User: The site on YjbL, a UPF0738 protein from Bacillus subtilis, mixes greasy strand side chains with acidic and polar groups. How can a 65-residue minibinder cover the former while satisfying the latter?

Target: MQNRIEILNATLSDDQLRLACQTEGNEAERKPSGQMLVDSDHFAFVYILELADSFEYVIIKEHVWPELKQAHAQKIPVVLEAGDQTIELAGLHEELEYLLENIKDNANYGEEMEEKVKRVFL

Starting binder: MSIKERRLKRVREHLKFIPPSDAHIFANFFVQNGYITKEQAAAVSSDIEKVMALLRRAADEVLAQ

In silico complex, binder last:
Amino acid sequence: MQNRIEILNATLSDDQLRLACQTEGNEAERKPSGQMLVDSDHFAFVYILELADSFEYVIIKEHVWPELKQAHAQKIPVVLEAGDQTIELAGLHEELEYLLENIKDNANYGEEMEEKVKRVFL
Amino acid sequence: MSIKERRLKRVREHLKFIPPSDAHIFANFFVQNGYITKEQAAAVSSDIEKVMALLRRAADEVLAQ
């Protein structure tokens, strides 16, 4: 799947959480969608980026969640560094707040996904 | 409009443009929100066109209410 942006690591500072990946930037502009989904099969939050005629999926797996929790507590902006581009993942904290509440006590996300989220965020 | 309804409308728009390989992430969304059952998703899981048809139909039905 060539449209997936796997997050390698995250660096938290006072003013941003920087997500590092191996994806090279291209000339196409990437627009943050403000939409984040949950991949219950691979235990990830999936933030959607919009391109002119396609999407890219920023894959945020468990090894990033401790830093994400810290950033979320203070609503520190989350930014993706993709090649030469720096893209703020706008709306991520609003989506995450909704998802954390929606996952709580919801078997439809799967028991393992629910347990993993609770262990870190709740 | 509720946050839940807005998120579904956005997903319905995404369904117009996604490649078949992305269908699983969106099927997760529909099961997680109770718009389809796991059994419904499993019944079509080997046929991507049937998966997409199921998801589109479910979104339209929910939003028509």

Advisor: It has to balance nonpolar packing against hydrogen bonds and charge pairing, since burying a polar group without a partner is costly. All complexes here are modelled, so contacts and binding outcomes are predictions rather than measurements.

User: Rate the binder mutations Ile3Leu + Val31His: do they help, hurt, or leave binding alone?

Advisor: They hurt predicted binding badly. In the binder's first helix, Leu3 keeps isoleucine's contact with target Tyr98 and adds Glu94. In the second, His31 packs against target Asn108, which valine only grazed, and makes a backbone hydrogen bond to it. However, binder Arg10 loses its bond to target Gly34, and binder Phe26 leaves target Tyr57. Those losses may outweigh the gains.

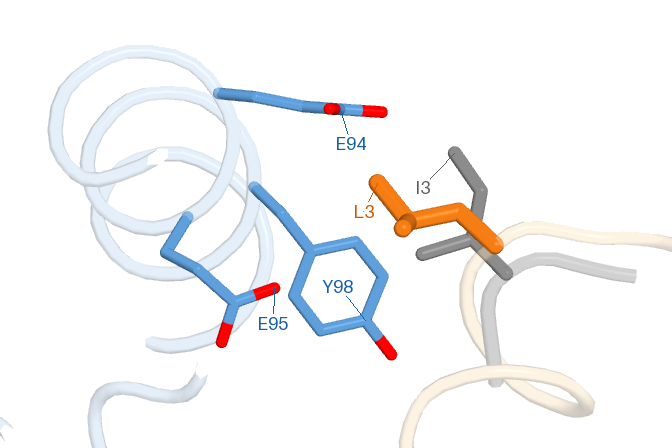
Ile3Leu is shown with the old side chain gray, the new one orange, and target Glu94, Glu95 and Tyr98 blue. Here and below, any dashes link polar atoms that lie close in one sampled model; the text counts only contacts that most of the models share.

User: Does Asn28Lys + Val31Leu improve or worsen the starting design's binding?

Advisor: It improves it slightly in the prediction, giving the best design so far. On the second helix, Asn28 hydrogen-bonds to target Ser40 and Asp41, whereas Lys28 forms salt bridges with target Asp39 and Asp41. Leu31 still only brushes target Asn108. Charge pairing is a plausible cause, though the mutations arrive together.

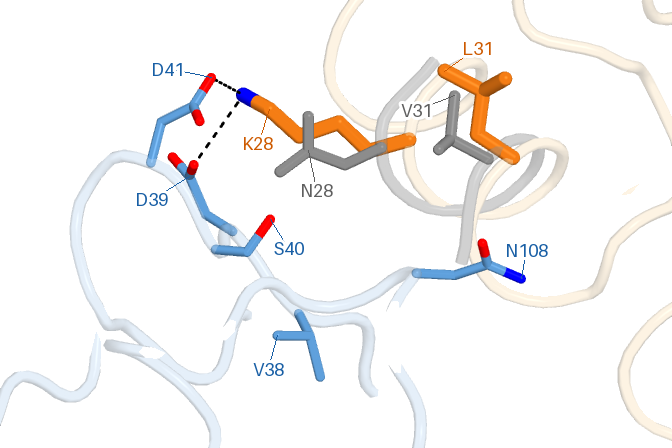
Asn28Lys + Val31Leu appears beside target Asp39, Ser40, Asp41 and Asn108.

User: Is Arg10Asn + His14Val + Asp22Val + Phe29Met stronger than that design?

Advisor: No, it is predicted to be far weaker. Asn10 loses arginine's hydrogen bond to the target Gly34 backbone, Val14 loses contact with target Gln35, Val22 cannot hydrogen-bond to target Tyr57, and Met29 scarcely reaches target Leu37, where phenylalanine rested. No single loss can take the blame.

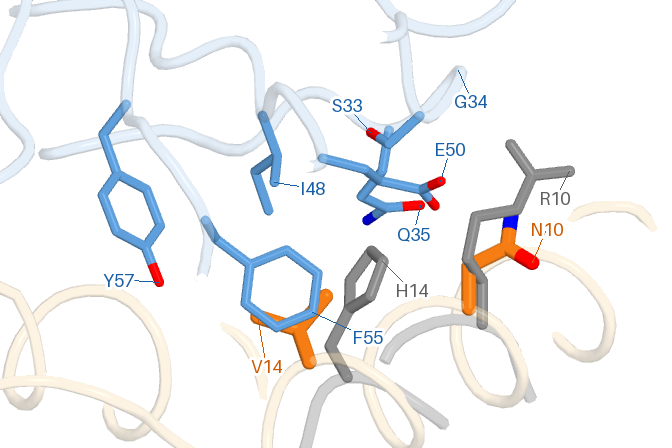
Arg10Asn + His14Val is shown with target Gly34, Gln35, Ile48 and Phe55.

User: Characterise the effect of Asp22Ala + Lys28His.

Advisor: Unfavourable: modelled binding suffers greatly. Ala22, in the second helix, still touches target Tyr57 but gives up the hydrogen bond. His28 trades the salt bridges for hydrogen bonds to target Ser40 and Asp41. That resembles the starting asparagine, whose design is only slightly behind, so suspicion falls more on losing binder Asp22.

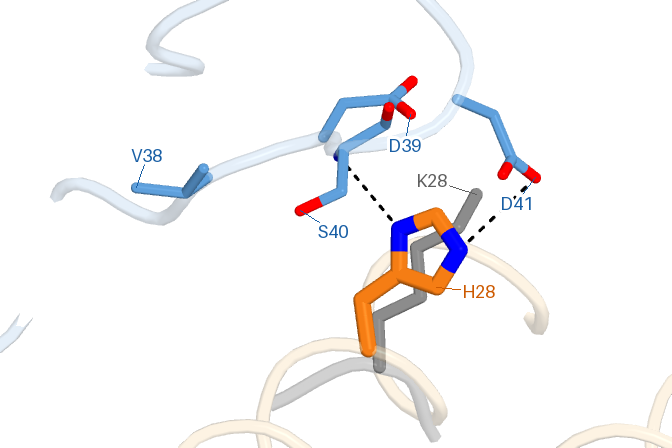
Lys28His appears with target Asp39, Ser40 and Asp41.

User: What's the binding outcome of Phe26Tyr?

Advisor: A predicted improvement, and it is carried forward. This second-helix ring still lies against target Leu37, Ile48 and Tyr57, while its new hydroxyl hydrogen-bonds to that tyrosine. As the only mutation in this step, it earns the credit, probably because it adds a polar partner without sacrificing packing.

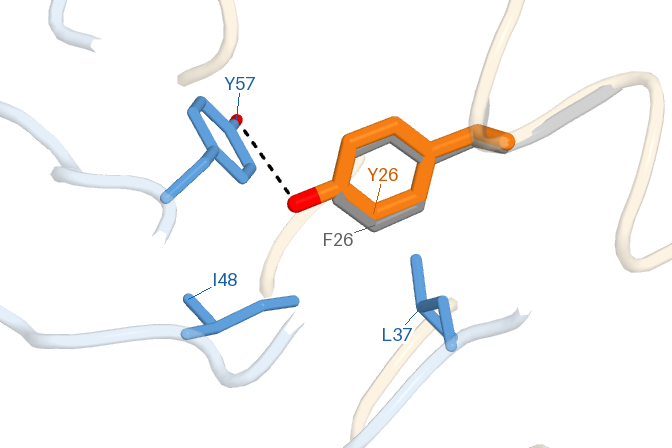
Phe26Tyr is shown among target Leu37, Ile48 and Tyr57.

User: Is Ile25Leu + Lys28Leu stronger or weaker than the best design so far?

Advisor: Neither; it is computed to be about on par, and is not kept. Leu25 extends isoleucine's contacts to target Val46 and Tyr57. Leu28 lies against target Asp39 and Asp41 without lysine's salt bridges. Extra packing may offset the lost charge pairing, or those bridges may be worth little.

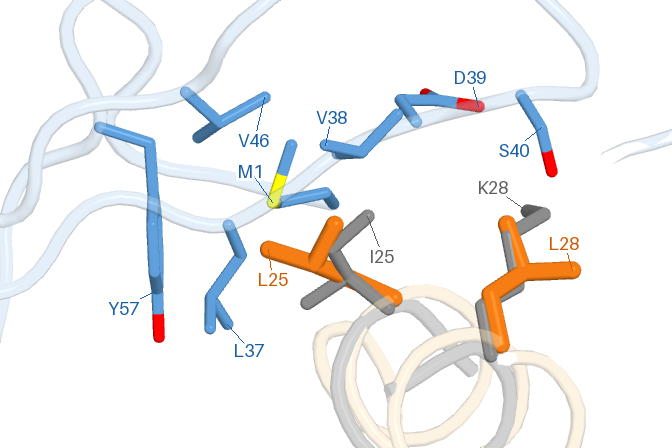
Ile25Leu + Lys28Leu appears with target Leu37, Asp39, Val46 and Tyr57.

User: How would you rate His14Phe + Phe17Lys + Ile25Leu + Lys28Leu?

Advisor: Neutral by prediction, so nothing is adopted. The leucines behave much as before. On the first helix, Phe14 loses histidine's hydrogen bond to target Glu50 but spreads onto target Ser33 and Gln35. Lys17 meets target Asp53 and Phe55, where phenylalanine only skimmed the latter. Meanwhile, the binder loses hydrogen bonds to the target's N-terminus, perhaps cancelling any gain.

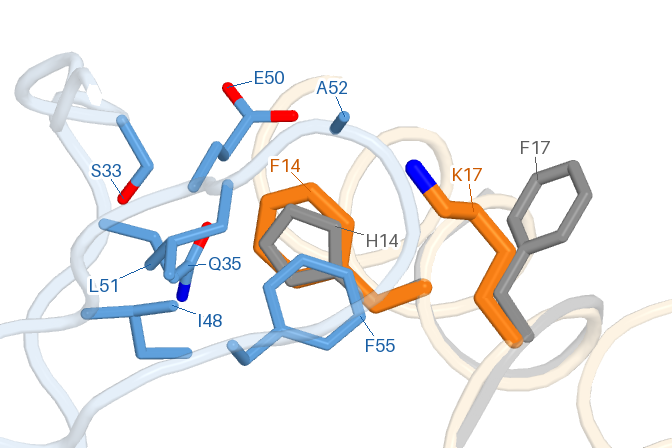
His14Phe + Phe17Lys is shown near target Ser33, Gln35, Glu50 and Phe55.

User: Can you tell me whether His14Asn improves or worsens binding?

Advisor: Neither; it looks neutral in the model, and histidine stays. Asn14 keeps contact with target Phe55, leaves target Ile48, and hydrogen-bonds to target Gln35 instead of Glu50. Apparently neither a ring nor the bond to glutamate is essential here.

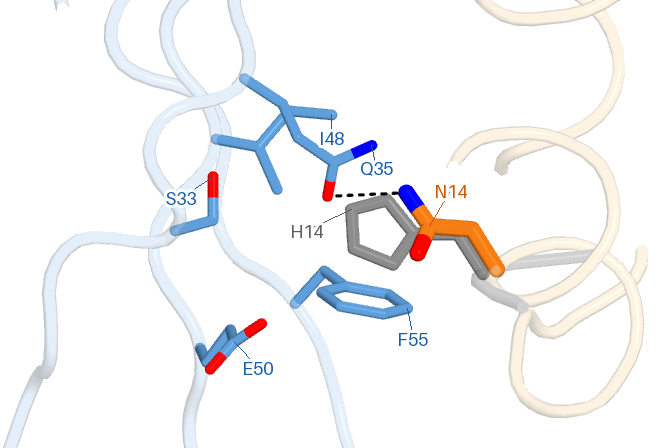
His14Asn appears with target Gln35, Ile48, Glu50 and Phe55.

User: Does His14Tyr + Ser21Gln + Asp22Tyr + Gln32Trp make a stronger binder?

Advisor: No, it is expected to be much weaker. Trp32 reaches target Leu99 and Asn102 but forfeits glutamine's hydrogen bonds to target Ser40 and the Val38 backbone. Tyr22 loses aspartate's bonds to target Tyr57 and the Gln2 backbone, although binder Gln21 picks up the latter. Tyr14 retains a bond to target Glu50. Added bulk seems a poor exchange for well-placed polar groups, though no mutation is isolated.

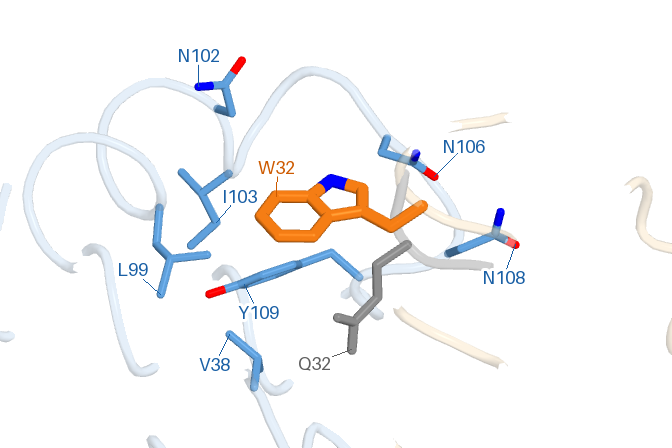
Gln32Trp is shown with target Val38, Leu99, Asn102, Asn106 and Tyr109.

User: Characterise the effect of Leu31Ile + Ser46Asp.

Advisor: Neutral: predicted binding is essentially unaltered, and the pair is dropped. Ile31 makes a backbone hydrogen bond to target Asn108, which leucine hardly contacted, but such a bond needs no particular side chain. Binder position 46, in a loop, has no lasting target contact with either residue.

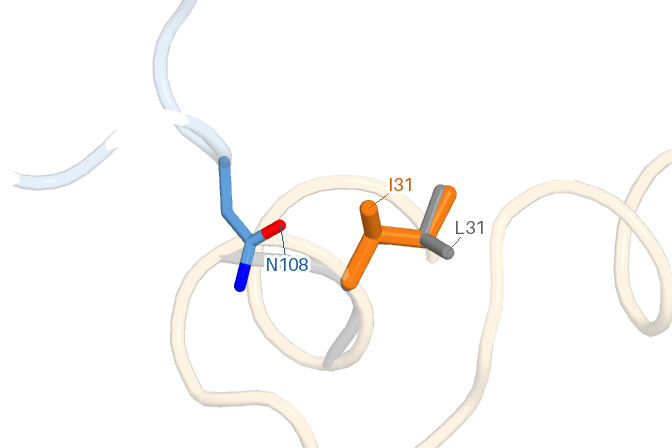
Leu31Ile appears beside target Asn108.

User: What's the outcome of His14Phe + Phe17Lys + Ile18Ala + Lys28Leu?

Advisor: A slight predicted improvement, making this the best design so far. Phe14 exchanges histidine's hydrogen bond for broader coverage of target Ser33, Gln35, Ile48 and Phe55. Lys17 rests on that same phenylalanine, as does loop residue Ala18 despite its smaller size. Leu28 gives up the salt bridges, while binder His24 gains a hydrogen bond to target Asp41. The similar, neutral step differs only in having Ile18 and Leu25 in the binder, and the contacts do not clearly explain the gap.

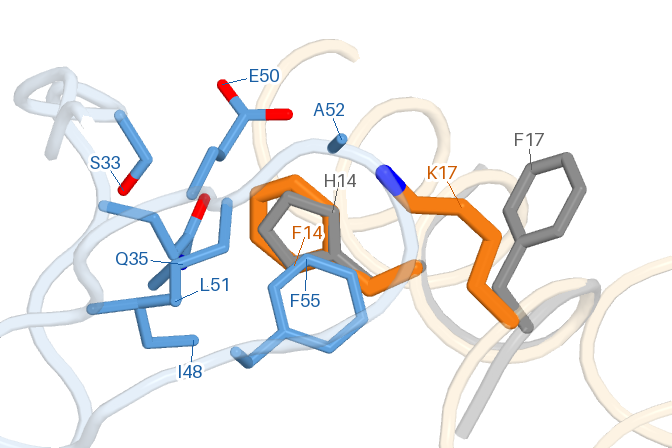
His14Phe + Phe17Lys is shown against target Ser33, Gln35, Ile48 and Phe55.

User: Is Phe14Tyr + Phe30Leu stronger or weaker than that?

Advisor: Far weaker, according to the prediction. Tyr14 hydrogen-bonds to target Glu50 but leaves target Ser33, and binder Val11, Ala18 and Tyr26 lose packing against target Gln35, Phe55 and Ile48, respectively. Accommodating the hydroxyl may shift the binder. Alternatively, Phe30 may support the binder's own fold, as neither it nor leucine steadily touches the target.

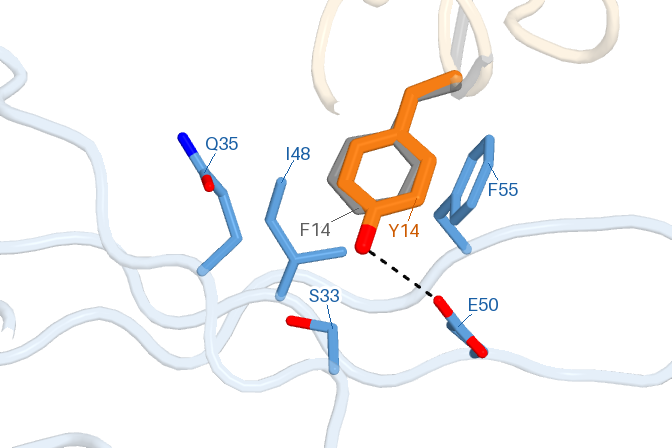
Phe14Tyr appears with target Ser33, Gln35, Ile48, Glu50 and Phe55.

User: Rate Phe14Ile + His24Tyr: helpful, harmful, or neutral?

Advisor: Neutral in the computed ranking, so it is set aside. Ile14 keeps target Gln35 and Phe55 but misses Ser33 and Ile48. On the second helix, Tyr24 preserves the hydrogen bond to target Asp41 and adds packing there and on target His42, possibly compensating.

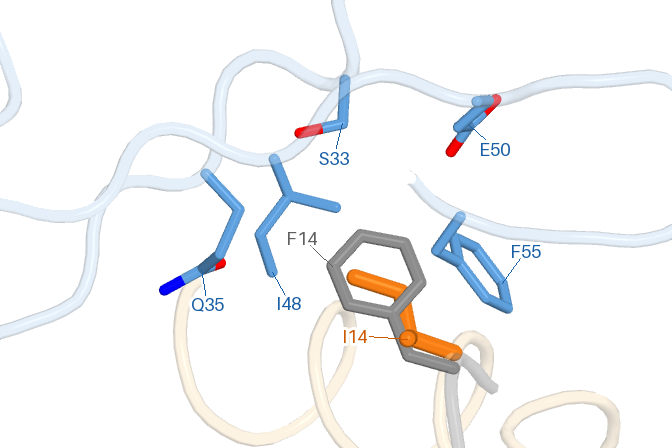
Phe14Ile is shown near target Ser33, Gln35, Ile48 and Phe55.

User: Does His24Lys + Tyr26Phe + Leu28Lys + Leu31Val improve or worsen binding?

Advisor: Neither; predicted binding is about the same, and the mutations are not kept. Lys24 loses the hydrogen bond to target Asp41, and Phe26 the one to target Tyr57. Val31 retains a backbone bond to target Asn108. Lys28 restores the salt bridges to target Asp39 and Asp41, and binder Lys17 pairs with target Glu50, which may make up for the missing hydroxyl.

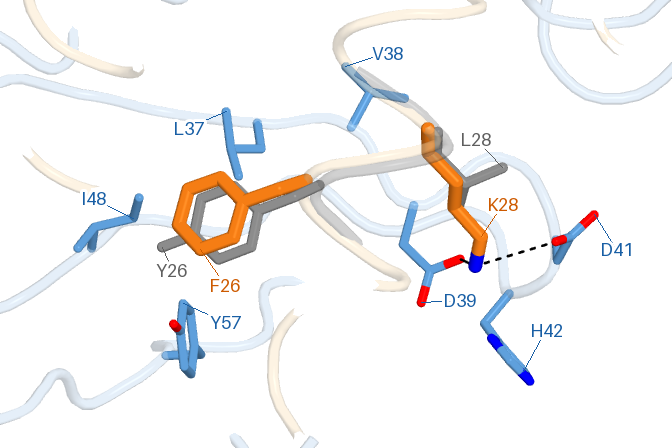
Tyr26Phe + Leu28Lys appears with target Leu37, Asp39, Asp41, Ile48 and Tyr57.

User: Which design comes out best overall?

Advisor: The one carrying His14Phe + Phe17Lys + Ile18Ala + Phe26Tyr + Asn28Leu + Val31Leu. It is predicted to bind far better than the start, with a confidently modelled interface.

Final binder: MSIKERRLKRVREFLKKAPPSDAHIYALFFLQNGYITKEQAAAVSSDIEKVMALLRRAADEVLAQ

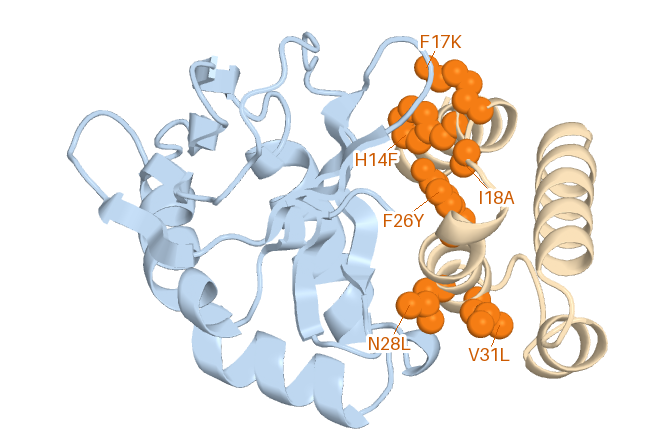
The final complex shows the target in pale blue and the binder in pale orange, with side chains that differ from the start as orange spheres.

User: So what does this target want from a binder?

Advisor: The predictions favour nonpolar coverage of target Leu37, Ile48 and Phe55, edged with hydrogen bonds. The clearest preference is tyrosine at binder position 26, which both packs and bonds to target Tyr57. Binder Ile25 and Phe29 cover target Leu37, while binder Phe14, Lys17 and Ala18 gather around target Phe55. Binder Ile3 and Arg7 meet the target helix at Tyr98, although the arginine is never varied.

Other binder positions allow some latitude: 14 tolerates histidine, asparagine or isoleucine, 28 takes lysine or leucine, and 31 accepts valine, leucine or isoleucine.

The predictions also favour keeping the binder's hydrogen-bonding Arg10, Gln32 and especially Asp22, which is replaced only in variants that fare far worse. Tyrosine at 14, leucine at 3, histidine at 31 and replacements for Phe29 or Phe30 likewise appear only in large predicted losses. They are sensible to avoid, though each comes with other mutations that may share the blame.